Side-chain preferences of a nanobody against a phage ABA sandwich domain

The target was a bacterial phage ABA sandwich domain-containing protein, possibly a single domain of it. The site consisted mostly of helices, bordered by strands and loops.

Target sequence: MITDRELLELAAKTVGVNGQYFWNIDDAGIETEGGRVWNPLSDDGDALRLAVTLRFRVSTPTAGVRYGERAVAESQDRPHGVFSNCGDEALDKADPLAATRRAIVRAAAEIGKTMPS

Starting nanobody: QVQLQESGGGLVQPGGSLRLSCAASGFTIRNTVMSWVRQAPGEGREWVSSIIPVGGLTYYADSVKGRFTIARDNVKNTLYLLMDSLKSDDTAVYYCARNDMLEGDLFGSWGQGTQVTVSS

Numbering runs sequentially along each chain, without an antibody scheme. All structures and binding changes were computed rather than measured, and reflect how a structure prediction model rated each variant's interface.

Initially, the nanobody's CDR3 lay across target V15, V17, R36, W38, R49 and T53, with CDR1 also touching V15 and T53. CDR2 reached target residues including T14, L54, H80, M115 and P116, while the framework met target R55 and D77. Each round mutated the template, the best design up to that point.

In round 1, E103->S in CDR3 was predicted to bind more tightly and became the template. The glutamate had formed a salt bridge with target R36, whereas the serine made a backbone hydrogen bond with target R49. The smaller residue may have let the loop settle in a way that outweighed the lost charge pair.

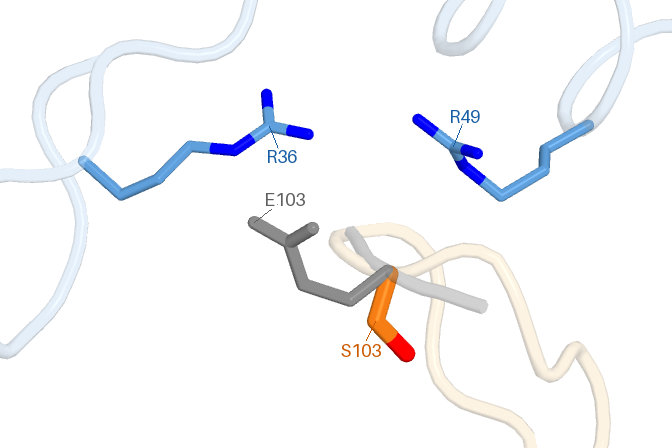
E103->S, with the old side chain in gray, the new one in orange and target R36 and R49 in blue. Each close-up shows one of several predicted models, with close polar atoms joined by dashes; the description keeps to bonds found in a majority of the models.

Round 2 combined G55->F/L102->I, and the modelled interface deteriorated sharply. G55 in CDR2 had only grazed target M115 and P116, while L102 in CDR3 rested against target T32, R36 and W38, with a backbone hydrogen bond to R36. The variant could not be placed reliably, and the two effects could not be separated.

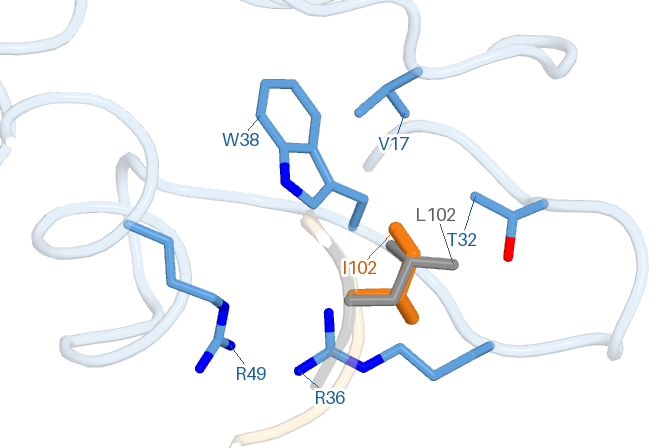
L102->I beside target T32, R36 and W38.

M101->N, in round 3, had a strongly negative predicted effect. This CDR3 methionine had lain against target V15, V17, R49 and T53 and made a backbone hydrogen bond with R49. No dependable complex emerged, but a shorter, polar amide would plausibly suit that largely nonpolar patch poorly.

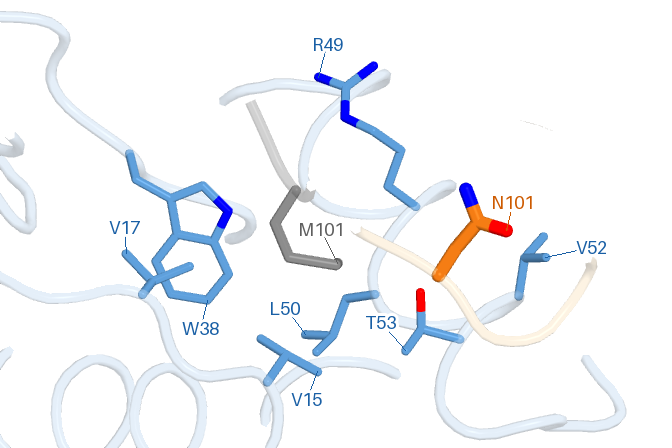
M101->N laid onto the template's pose, among target V15, V17, R49 and T53.

Round 4 tried M101->A, which was predicted to bind far more weakly. Its position on the target was uncertain. Alanine adds no polar group, so losing methionine's reach toward target V15 and V17 was probably damaging in itself.

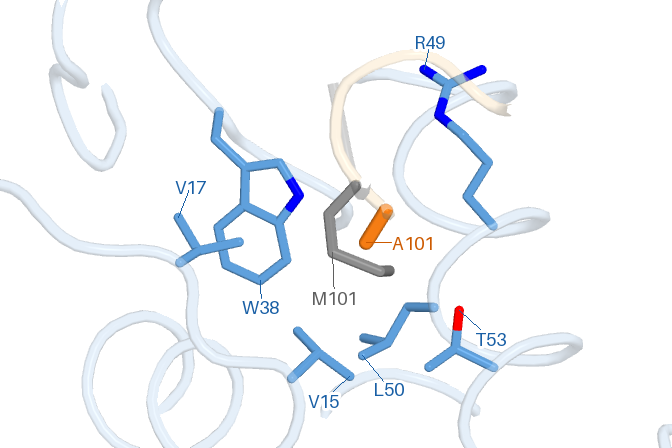
M101->A with target V15, V17, R49 and T53.

With G55->S in round 5, the modelled interaction became much weaker. No binding mode was well defined, and glycine's faint contact with target M115 and P116 hardly explained the loss. CDR2 may need a backbone conformation that glycine adopts more easily than other residues.

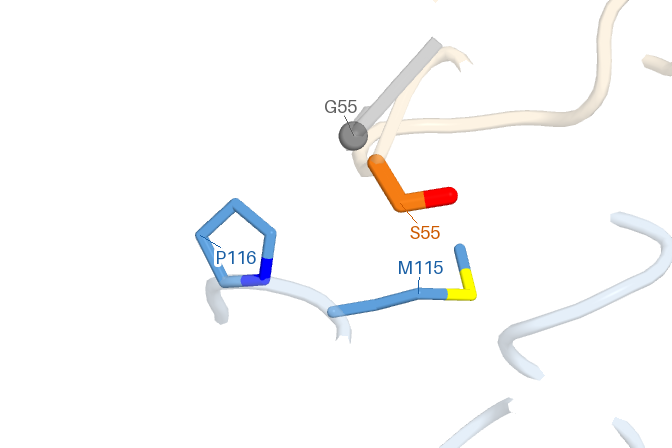
G55->S superimposed on the template's pose, near target M115 and P116.

Round 6 paired L102->I/S103->F and was predicted to be very harmful. These neighbours had supplied the packing on target T32, R36 and W38 and backbone hydrogen bonds with R36 and R49. Altered branching or aromatic bulk could have disturbed CDR3, but there was no trustworthy structure to show how.

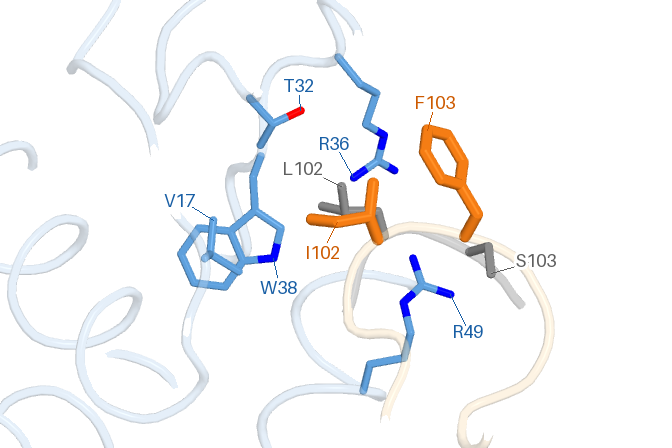
L102->I/S103->F facing target T32, R36, W38 and R49.

In round 7, V33->I/Y59->A made the modelled interface much worse. V33 in CDR1 had touched target V15 and T53, and Y59 in CDR2 had leaned on target L54, R55 and D77. The variant found no convincing orientation, perhaps through crowding at the first position, loss of the ring at the second, or both.

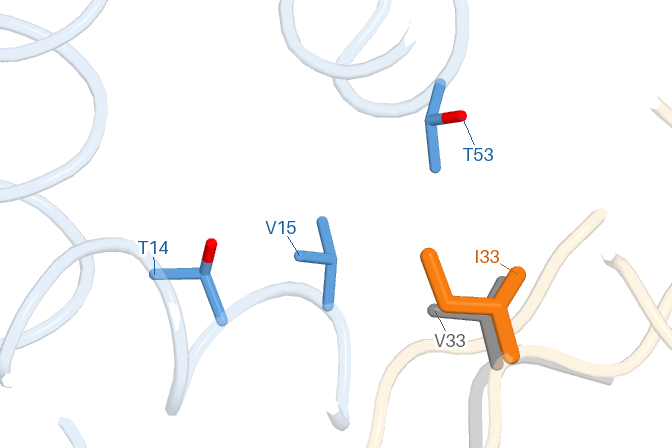
V33->I next to target T14, V15 and T53.

Round 8 introduced M101->W, and predicted binding fell steeply. The contacts with target V15, V17, R49 and T53 gave way to an uncertain placement. Alongside asparagine and alanine, this suggested that the patch needed a long but flexible nonpolar chain, which a rigid indole could not imitate.

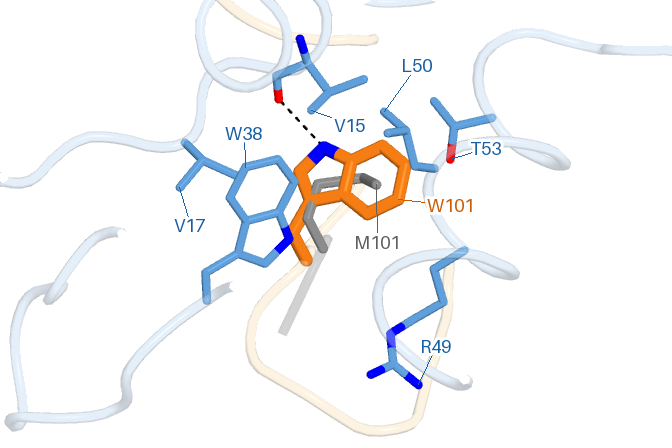
M101->W amid target V15, V17, W38, R49 and T53.

For L102->Y in round 9, the predicted effect was strongly negative. Leucine had fitted against target strand residues T32, R36 and W38, but the tyrosine complex was too uncertain to interpret. A longer aromatic side chain with a polar tip may not have fitted there.

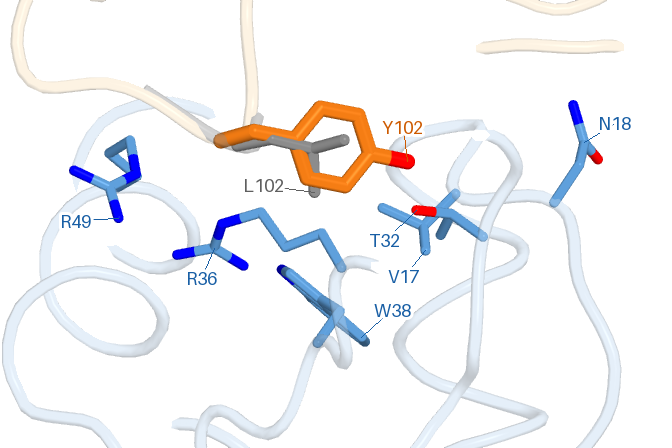
L102->Y alongside target T32, R36 and W38.

Round 10 made L57->I in CDR2, and the modelled interaction got stronger, so the mutation joined the template. Both residues packed against target H80. Moving the branch closer to the backbone may have steadied this segment, though the unchanged contact did not explain the gain.

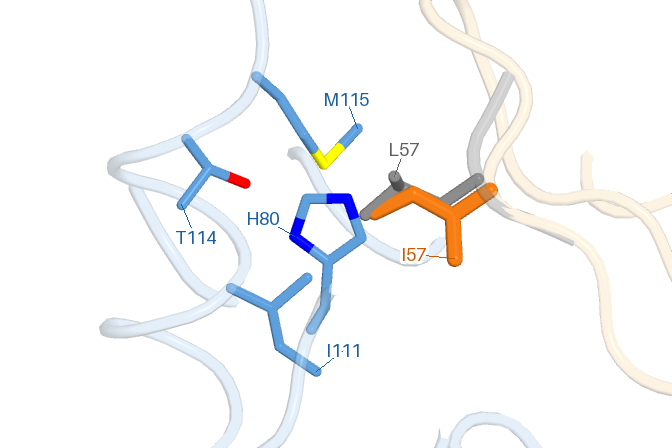
L57->I near target H80, I111, T114 and M115.

P53->A, in round 11, was predicted to bind more weakly. The CDR2 proline had nestled against target T14 and V15, and alanine replaced that packing with a hydrogen bond between its backbone and that of T14. Apparently the new bond did not repay the loss of the ring's surface and rigidity.

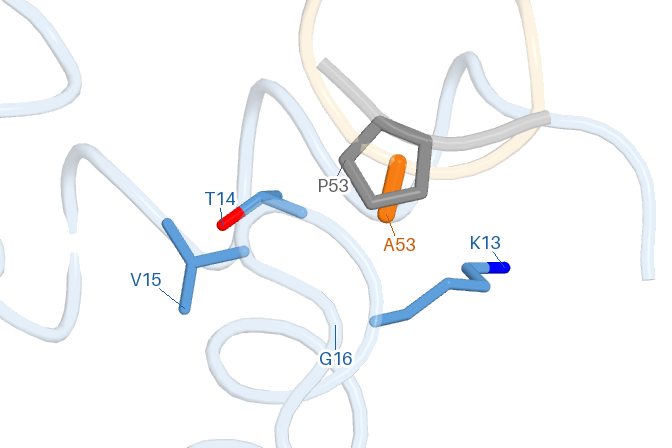
P53->A beside target K13, T14, V15 and G16.

In round 12, G55->R was predicted to be highly harmful. The arginine packed on target M115 and P116, where glycine had merely brushed P116. However, binder I52 lost target M115, and binder V54 exchanged target P116 for T14. The side chain seemed to gain contacts at its neighbours' expense, again suggesting that glycine preserved the loop's arrangement.

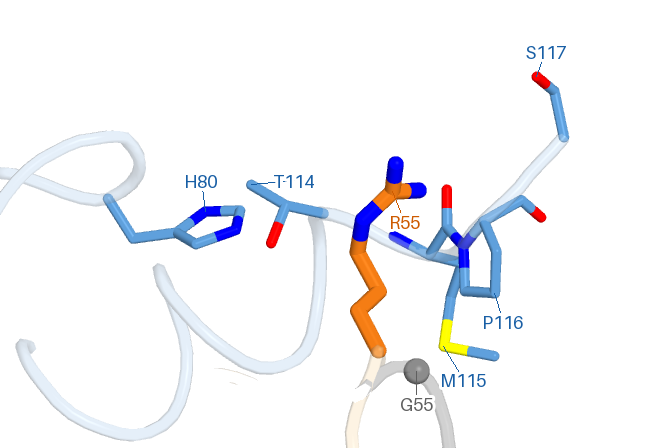
G55->R with target T114, M115, P116 and S117.

Round 13 brought I52->L/N99->V, and the modelled interface improved, so both entered the template. In CDR2, leucine kept isoleucine's contact with target L54 but not with M115. In CDR3, position 99 only skimmed target T53 before and after, while nearby M101 gained a contact with target L50. Better seating of the methionine may have helped, but neither mutation could be credited alone.

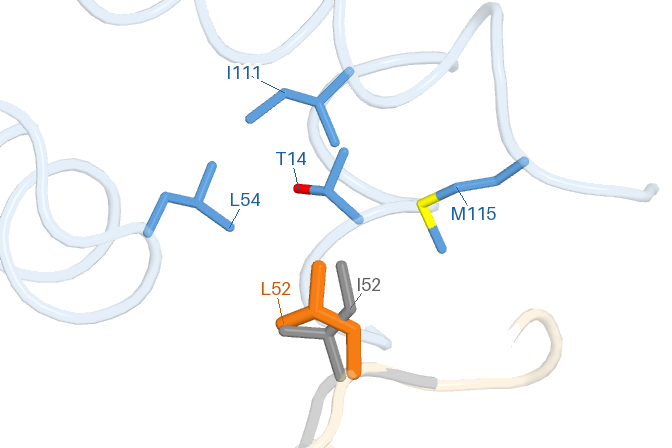
I52->L among target T14, L54, I111 and M115.

Round 14 tested S103->T, which was predicted to bind much more weakly. The backbone hydrogen bond with target R49 disappeared, leaving only marginal contact with R36 and R49. Binder V33, W47 and V54 also lost their contacts with target T53, R55 and P116, respectively. Binder N31 gained a backbone hydrogen bond with target N18, and binder L52 and V54 reached target T53 and I111. One extra methyl group near the backbone seemed to have shifted the whole nanobody.

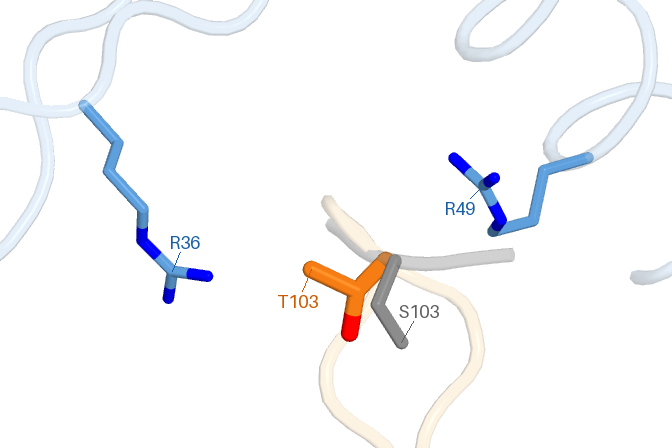
S103->T beside target R36 and R49.

With P53->L in round 15, the modelled interface deteriorated severely. Proline had covered target T14, V15 and G16, whereas leucine retained only V15 and G16. Since both a smaller and a larger nonpolar residue fared worse, the ring's shape or backbone restraint probably mattered.

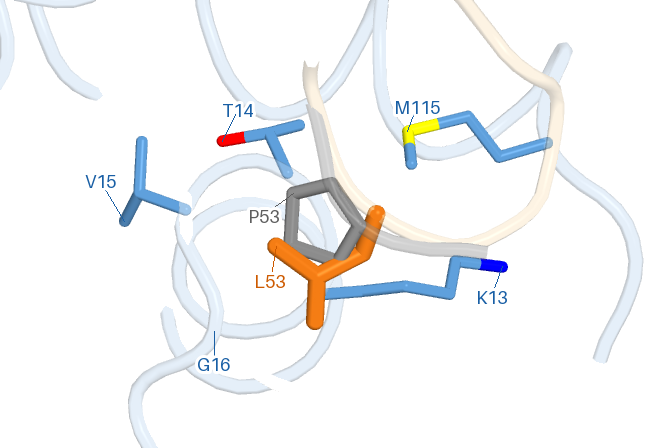
P53->L against target T14, V15 and G16.

Round 16 combined V54->A/S103->L, and the predicted effect was negative. In CDR2, alanine scarcely reached target P116, on which valine had packed, while leucine kept the backbone hydrogen bond with target R49. Lost packing was a plausible cause, although a cost from the larger residue at 103 could not be excluded.

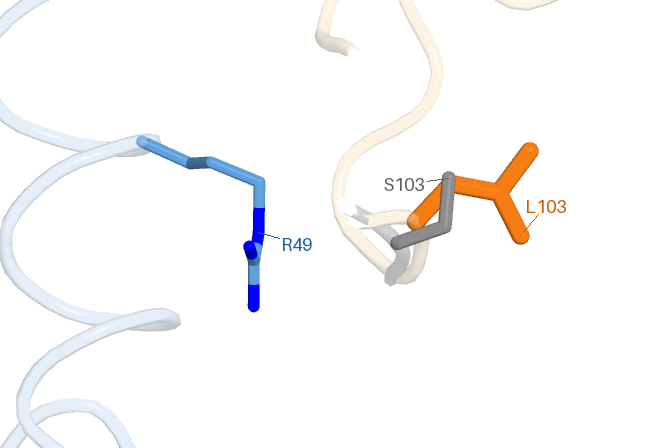
S103->L next to target R49.

The best design overall was the template from round 13, carrying I52->L/L57->I/N99->V/E103->S. It was predicted to bind far more tightly than the starting nanobody, with a confidently modelled interface.

Final sequence: QVQLQESGGGLVQPGGSLRLSCAASGFTIRNTVMSWVRQAPGEGREWVSSILPVGGITYYADSVKGRFTIARDNVKNTLYLLMDSLKSDDTAVYYCARVDMLSGDLFGSWGQGTQVTVSS

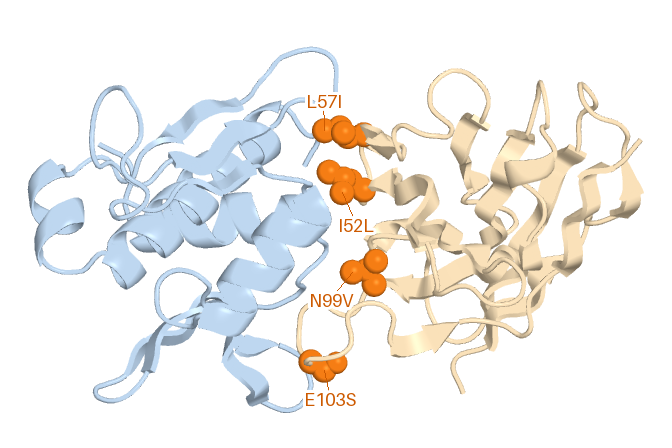
The final complex, with the target in pale blue, the nanobody in pale orange and side chains that differ from the start as orange spheres.

Against this target, the predictions favored a closely fitted CDR3. It had a flexible nonpolar methionine at 101 against target V15, V17, R49, L50 and T53, a leucine at 102 on target T32, R36 and W38, and a small serine at 103 with a backbone hydrogen bond to target R49. In CDR2 they favored proline at 53 against target T14 to G16, glycine at 55 and isoleucine at 57, which lay on target M115 in the final model. Binder L52 and V99 were supported only as a pair.

Binder V33, V54 and Y59 supplied further packing and looked worth keeping, though none was changed alone. Binder W47 on target R55, binder L106 on target R49 and the salt bridge from binder K65 to target D77 went untested. The predictions argued against short or bulky replacements at 101, tyrosine at 102, threonine or glutamate at 103, giving up the proline at 53, and adding a side chain at 55, even one that made new contacts.